Binder design against a HIT family hydrolase-like protein from Caldivirga

The target is a Caldivirga protein annotated as resembling diadenosine tetraphosphate (Ap4A) hydrolase and other HIT family hydrolases.

Target sequence: MKIPGVEYKTLCRYCSLSNELLIAEESGYGIYAYDEPFNNGHIVIVPRRHVSLSELSVEELYKALRLVKRAEATLRSVYHPQGLNIGLVAYPHVAFHIVPRWGGDVSFIKVFFNAKPIPETPIQYAERLRRAWRS

The starting design is an 87-residue minibinder: SFSDDLPAIFIFFLYLAENSDADPSAKLEDEDGNTLTATLSKAGDDKFSFKVKFGDEEFERVLTLDELRELFEENFPPFSPFLKLLQ

Structure prediction before any mutation:
């Protein structure tokens, strides 16, 4: 959806990601700790330019996928999750989300205990992942 | 549009099916803000569950990797199961 008279680059969340959360910048992509994480270690990978999925060349897409694989390996080494979700948001600024998962009855635990361990802040885990990235 | 994204979406799912143990998903958005989501997960016996949701409609196929590749190649670029669900 476009709002008349507004420049989408200035309103785009992915164009304005904080450098404090930057884990690495490679191949035209920024790799960031996500500032509204679903789980500890949630990473987002975005192109530096404001483009949708269909605007990426095949070469650019494979570069992103290789970075996604590296993010997967980094998260497995740091967090040892039981699984990972990899999400692609195609429009208006393409983003690849890599989210660690831990199995079990998560909905049961959340419902009955309404307890939440204190997670790392995005700044904290960005520092850990930066060291583990091994660029 | 959804159809412009299909080549990249097929590459995304096929690459990750071959190279990752993760469960990939994709969210596509058309010009009017309608969203389509697609997910791929392991279904045992070297098969994958490929699910597509658009509004209240849901489609699922359980496929081997070779069947998934064939599905994507057969429907690339002008026609795909996603486009048929939206038309």
């Amino acid at each position: 959806m476009k709002i008349p008279g507004v420049e989408y680059k200035t309103l785009c969340r992915y164009c304005s990601l904080s450098n404090e959360l930057l884990i690495a910048e490679e191949s035209g992509y920024g790799i960031y700790a996500y500032d509204e994480p679903f789980n500890n270690g949630h990473i987002v990978i975005v192109p530096r330019r404001h483009v949708s999925l269909s605007e990426l060349s095949v070469e650019e897409l494979y570069k992103a996928l290789r970075l996604v694989k590296r993010a997967e390996a980094t998260l497995r080494s740091v967090y040892h999750p039981q699984g990972l979700n990899i999400g692609l948001v195609a429009y208006p600024h393409v983003a690849f989300h890599i989210v660690p998962r831990w199995g079990g009855d998560v909905s049961f635990i959340k419902v009955f205990f309404n307890a939440k361990p204190i997670p790392e802040t995005p700044i904290q885990y960005a520092e850990r992942l930066r060291r583990a990235w091994r660029s | 549009s959804f159809s412009d994204d299909l080549p990249a979406i097929f590459i995304f799912f096929l690459y990750l099916a071959e190279n990752s143990d993760a469960d990939p998903s994709a969210k596509l958005e058309d010009e009017d803000g309608n969203t389509l989501t697609a997910t791929l997960s392991k279904a045992g016996d070297d098969k994958f569950s490929f699910k597509v949701k658009f509004g209240d409609e849901e489609f699922e196929r359980v496929l081997t990797l070779d069947e998934l590749r064939e599905l994507f190649e057969e429907n690339f670029p002008p026609f795909s199961p996603f486009l048929k669900l939206l038309q």

The site is a largely hydrophobic surface between the target's strand at Leu84 to Val89 and its helical residues, including Leu53, Leu61, Tyr62 and Leu65. The binder lays its first helix across this surface and pairs its first strand with the target's.

All complexes here are computer models, so every binding outcome is a prediction and none is a measurement. Each candidate is built on and compared with the reference, the best design so far.

Candidate 1. F82E leaves predicted binding essentially unchanged. Phe82, in the binder's third helix, has no stable target contact, whereas the glutamate rests against target Val58 and forms a backbone hydrogen bond to Tyr62. The salt bridge from binder Asp23 to target Arg101 disappears, with no net cost.

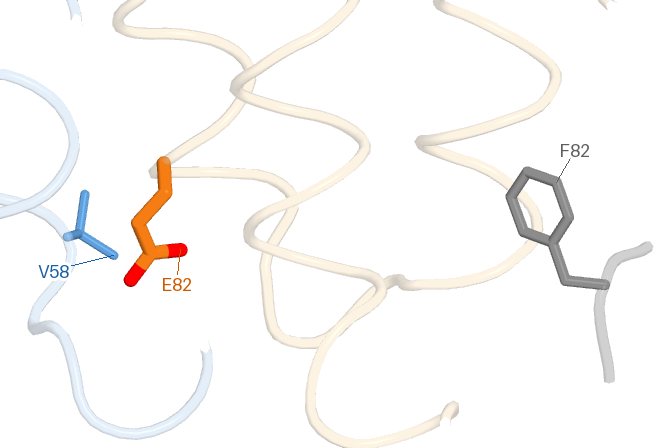
F82E near target Val58, with the old binder laid onto the new pose, the old side chain gray, the new one orange and target residues blue. In every panel, a dashed line is a polar contact in that particular model; a bond that most other predictions lack is treated as absent in the text.

Candidate 2. With S20A, predicted binding is reduced. Ser20, in the loop after the binder's first helix, hydrogen bonds to target Glu72, which alanine only grazes. Binder Asp21 gains backbone hydrogen bonds to target Glu72 and Arg76, but these apparently cannot make up for the missing hydroxyl.

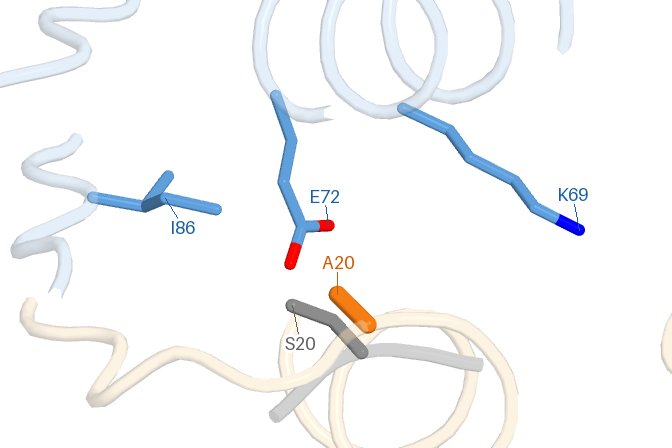
S20A with target Lys69, Glu72 and Ile86.

Candidate 3. D5W reduces predicted binding. Early in the binder's first helix, Asp5 lies against target Leu53 and hydrogen bonds to the Ser54 backbone. Tryptophan also bonds to Ser54 and reaches Ala90 and Tyr91, but leaves Leu53. A compact carboxylate may suit this backbone site better than a bulky ring.

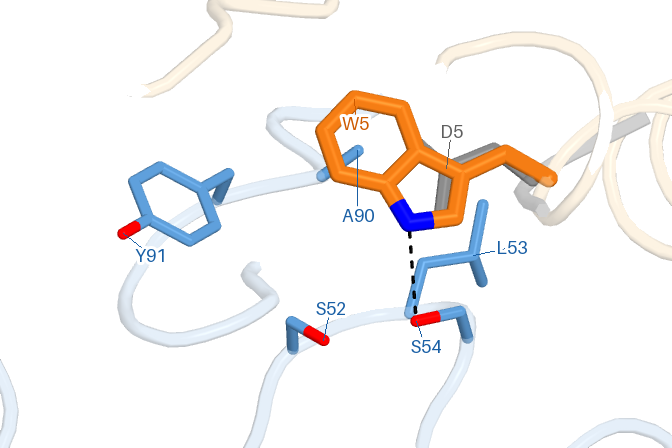
D5W with target Leu53, Ser54, Ala90 and Tyr91.

Candidate 4. N19H, K27I and S49N together leave predicted binding about the same. At the first helix's end, histidine keeps asparagine's contacts with target Lys69. Isoleucine preserves the strand's backbone bonds to target Leu88 and Ala90, and binder position 49 stays off the interface. The Asp23 salt bridge is again lost.

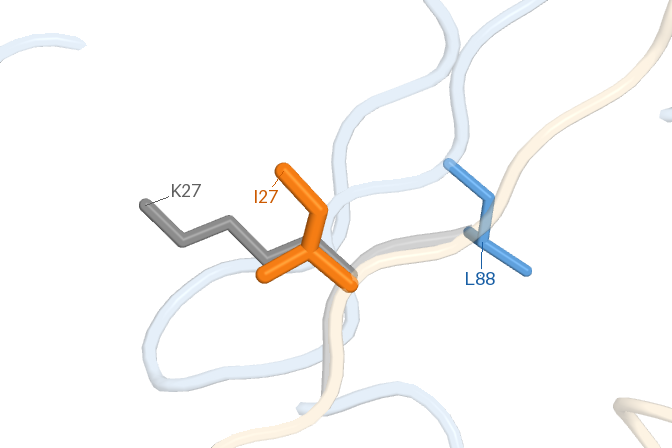
K27I beside target Leu88.

Candidate 5. P24A improves predicted binding, and this candidate becomes the reference. Both proline and alanine only brush target Ile86, so contacts do not explain the gain. Position 24 lies within the binder's pairing strand, where removing proline's ring and restoring a backbone NH plausibly allows a more regular sheet.

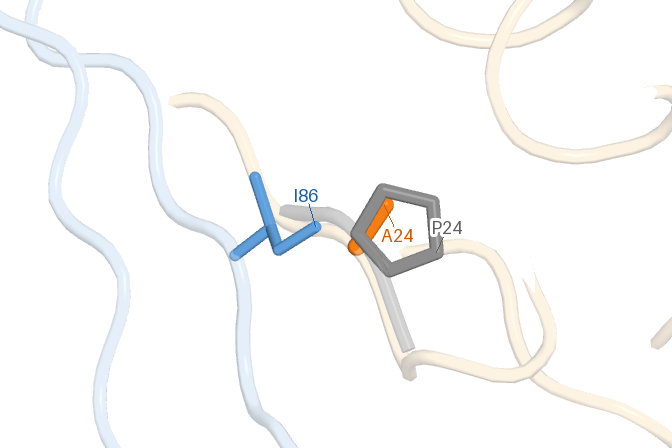
P24A beside target Ile86.

Candidate 6. Predicted binding holds level with D4E, I11V and E31D. In the binder's first helix, Ile11 touches target Val58, Leu61 and Tyr62, while the shorter valine keeps only Leu61. Binder Phe12 loses target Leu65, and binder Ala26 settles against Leu88, perhaps compensating. The acidic replacements make little or no contact, before or after.

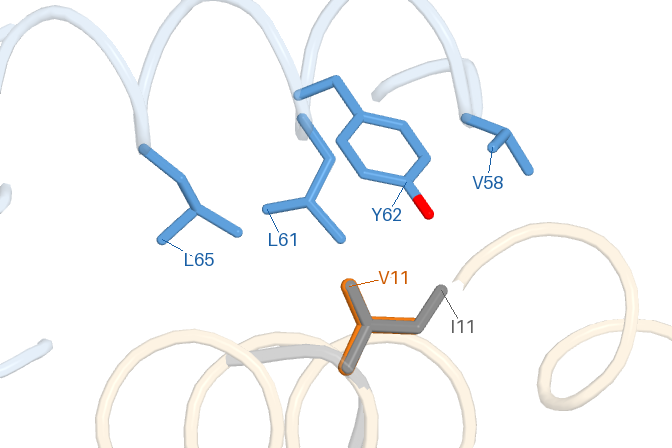
I11V with target Val58, Leu61, Tyr62 and Leu65.

Candidate 7. D5E, F12L and S25D greatly reduce predicted binding. The complex cannot be placed reliably, so the new contacts are unknown. In the reference, binder Asp5 bonds to target Ser54, Phe12 nestles among Leu65, Ile86, Leu88 and Phe96, and Ser25 pairs with the target strand. Shrinking the central side chain or putting charge near this nonpolar surface could each be responsible.

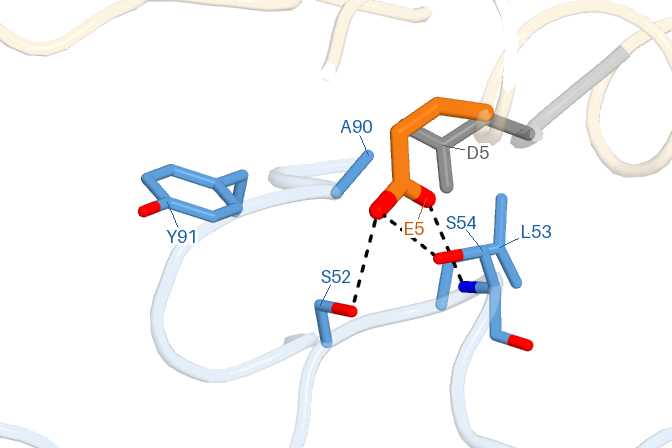
D5E with target Leu53, Ser54, Ala90 and Tyr91.

Candidate 8. T39S makes no real difference to predicted binding. Neither residue, in the binder's second strand, holds a contact with the target, which probably explains the tolerance.

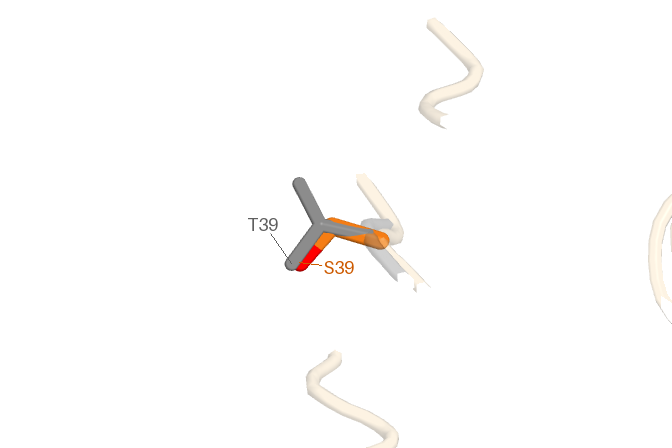
T39S, with no target residue close enough to draw.

Candidate 9. Under L16Y, D23M and E29Y, predicted binding is sharply reduced. Binder Leu16, in the first helix, rests on target Ile86; tyrosine adds Val68, Lys69 and a hydrogen bond to Glu72. On the binder strand, Met23 keeps the backbone pairing but cannot form a salt bridge, and Tyr29 leans on target Tyr91, which glutamate scarcely touched. Crowding at position 16 is one possible cause, though no replacement is isolated.

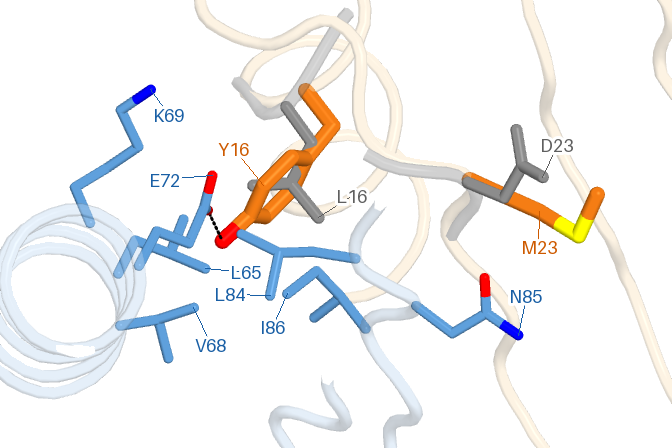
D23M and L16Y with target Val68, Lys69, Glu72, Leu84 and Ile86.

Candidate 10. Y15L, K27F and L86A bring a large reduction in predicted binding. In the binder's first helix, leucine keeps tyrosine's contacts with target Tyr62 and Leu65 and adds Leu61. Phe27 loses the backbone bond to target Ala90, and binder position 86 remains out of contact. Binder Ile11 also loses target Tyr62, and Phe12 loses Ile86, suggesting that the helix sits differently.

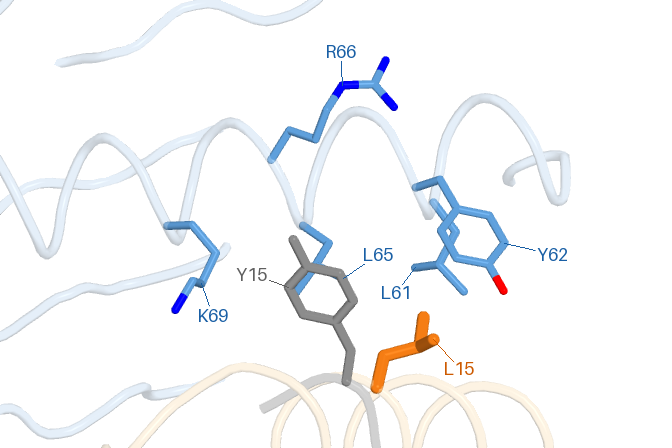
Y15L with target Leu61, Tyr62, Leu65 and Lys69.

Candidate 11. Predicted binding is unchanged by Y15F. The binder's ring still lies on target Tyr62 and Leu65 and now touches Lys69, so the hydroxyl seems dispensable.

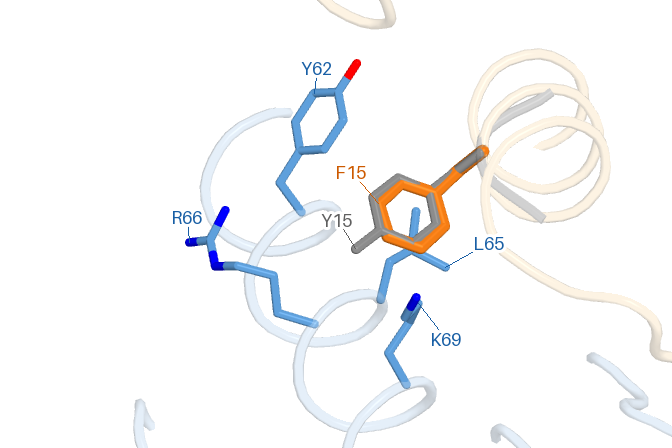
Y15F with target Tyr62, Leu65, Arg66 and Lys69.

Candidate 12. K27I alone leaves predicted binding level with the reference. The hydrogen bonds to target Leu88 and Ala90 come from the binder's backbone, and isoleucine maintains them as lysine does.

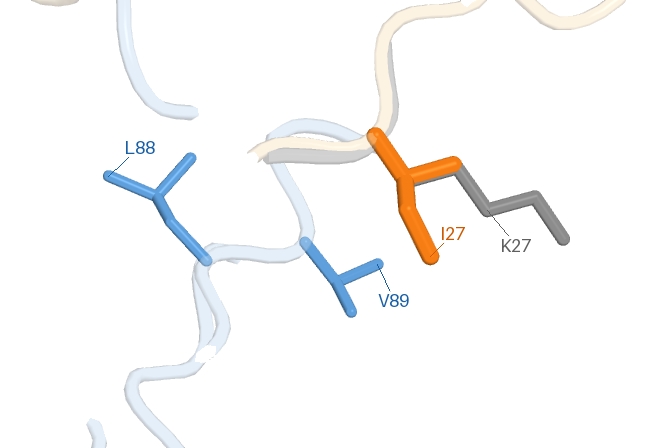
K27I with target Leu88 and Val89.

Candidate 13. With L16D, N19R and A26M, predicted binding is heavily reduced. No dependable complex emerges, so any explanation is tentative. Binder Asp16 would put charge where leucine covers target Ile86, and Arg19 could repel target Lys69, which asparagine contacts. Met26 adds bulk where alanine skims target Leu88.

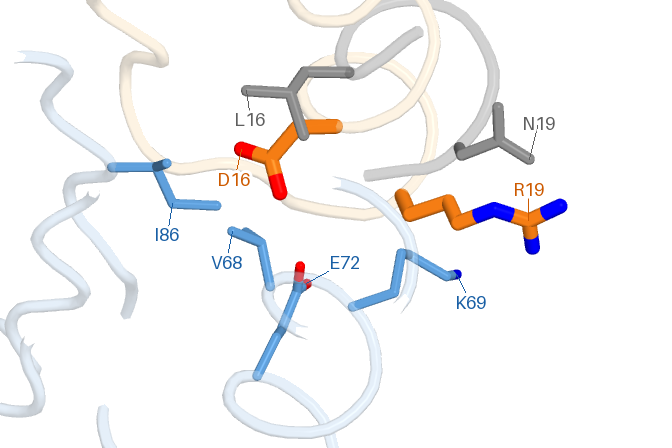
L16D and N19R laid onto the earlier design's pose, with target Val68, Lys69, Glu72 and Ile86.

Candidate 14. Predicted binding is improved by D4K, K27L and F82L, giving a new reference. Early in the binder's first helix, Lys4 lies against target Ser54, which aspartate hardly reached. Leu27 preserves the strand pairing, and nearby binder Glu29 now rests on target Tyr91. Position 82 remains out of steady contact. Both ends of the interface may fit more closely, but no single replacement can be credited.

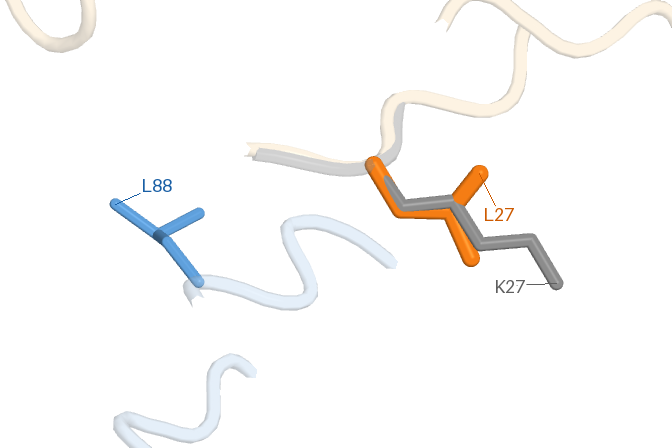
K27L beside target Leu88.

Candidate 15. Y15F, made on the new reference, has no appreciable effect on predicted binding. Either ring covers target Tyr62 and Leu65, again suggesting that the nonpolar surface does the work.

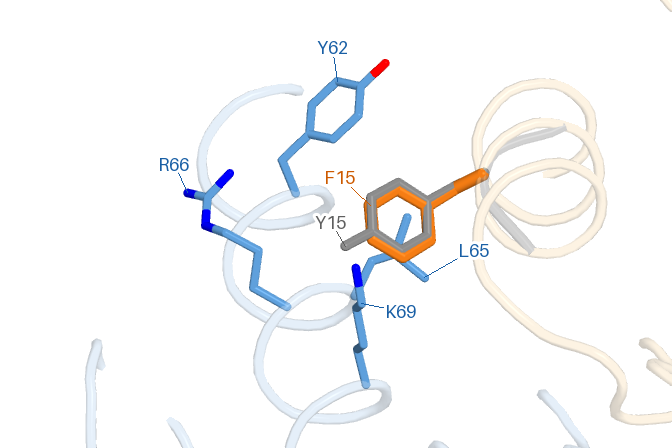
Y15F with target Tyr62, Leu65, Arg66 and Lys69.

Candidate 16. D5H, F12L and N19Y, all in the binder's first helix, reduce predicted binding greatly. Histidine keeps the bond to the target Ser54 backbone. Leu12 retains target Leu65 and Leu88 but loses Ile86 and Phe96, and Tyr19 gives up Lys69. Binder Ile11 and Tyr15 both pull away from target Tyr62. An underfilled pocket is a plausible cause, although F12L, here as in candidate 7, comes with other replacements, including one at Asp5.

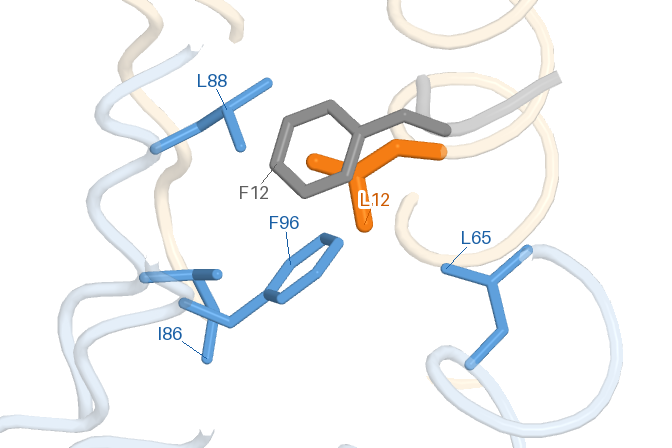
F12L with target Leu65, Ile86, Leu88 and Phe96.

Candidate 17. A8L, T37I and L86A leave predicted binding about where it was. In the binder's first helix, Ala8 touches only target Leu53, and leucine extends to Ser54, Val58 and Leu61. Binder Ala86 picks up target Tyr62, while position 37 stays clear of the target. Binder Lys4 loses Ser54, which may offset the added packing.

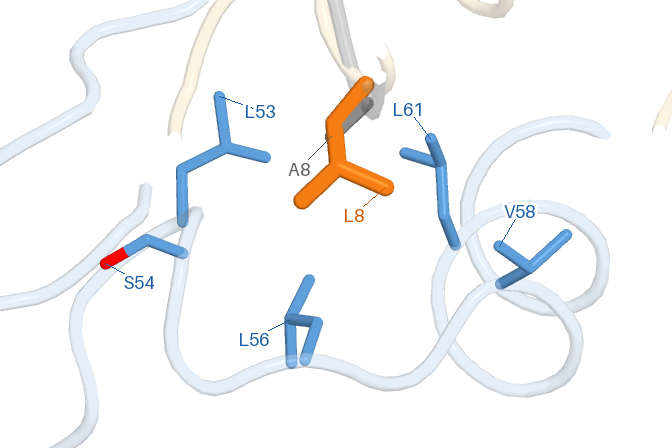
A8L with target Leu53, Ser54, Val58 and Leu61.

Candidate 18. With A8L, S25I and E29Q, predicted binding is effectively unchanged. Binder Leu8 adds target Ser54 and Leu61, while binder Lys4 loses Ser54 and Ile9 loses Leu53, so the larger side chain seems to displace its neighbors. On the binder strand, Ile25 keeps serine's backbone bonds to target Ile86 and Leu88, and Gln29 stays on Tyr91.

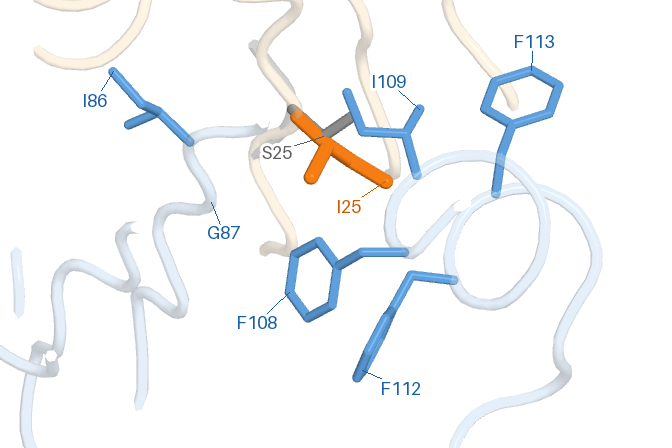
S25I with the old binder laid onto the new pose, near target Ile86, Gly87, Phe108 and Phe112.

The best design overall is candidate 14, which carries P24A, D4K, K27L and F82L. Its predicted binding is greatly improved over the start, and its interface is modeled with confidence.

Final sequence: SFSKDLPAIFIFFLYLAENSDADASALLEDEDGNTLTATLSKAGDDKFSFKVKFGDEEFERVLTLDELRELFEENFPPFSPLLKLLQ

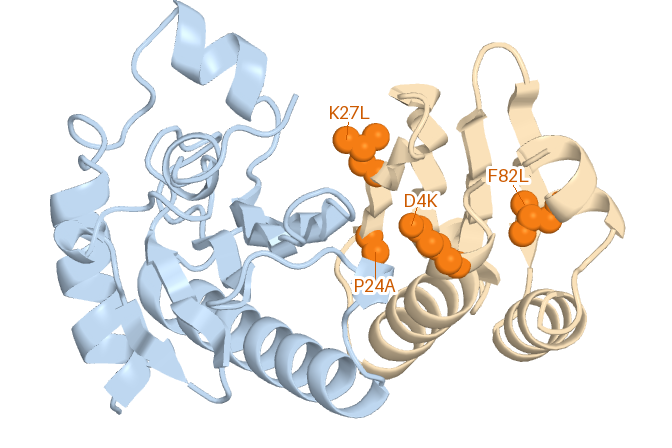
The final complex, with the target pale blue, the binder pale orange and side chains that differ from the start as orange spheres.

The predictions favor a hydrophobic helix beside a well-paired strand. Binder Phe12 fills the space among target Leu65, Ile86, Leu88 and Phe96, flanked by Ile9, Ile11 and Leu16. Tyrosine or phenylalanine serves at position 15, over target Tyr62 and Leu65. At the edges, the models prefer binder Asp5 against the target Ser54 backbone and the Ser20 hydroxyl against target Glu72.

Binder positions 23, 25 and 27 pair with the target through their backbones. Serine or isoleucine fits at 25, and lysine, isoleucine or leucine at 27. Alanine is favored over proline at 24, and the salt bridge to target Arg101 appears optional.

The predictions argue directly against tryptophan at binder position 5 and alanine at 20. Leucine at 12 or 15, tyrosine or aspartate at 16, aspartate at 25 and phenylalanine at 27 are also suspect, though they appear only in combinations. Extra contacts alone do not reliably improve predicted binding at this site.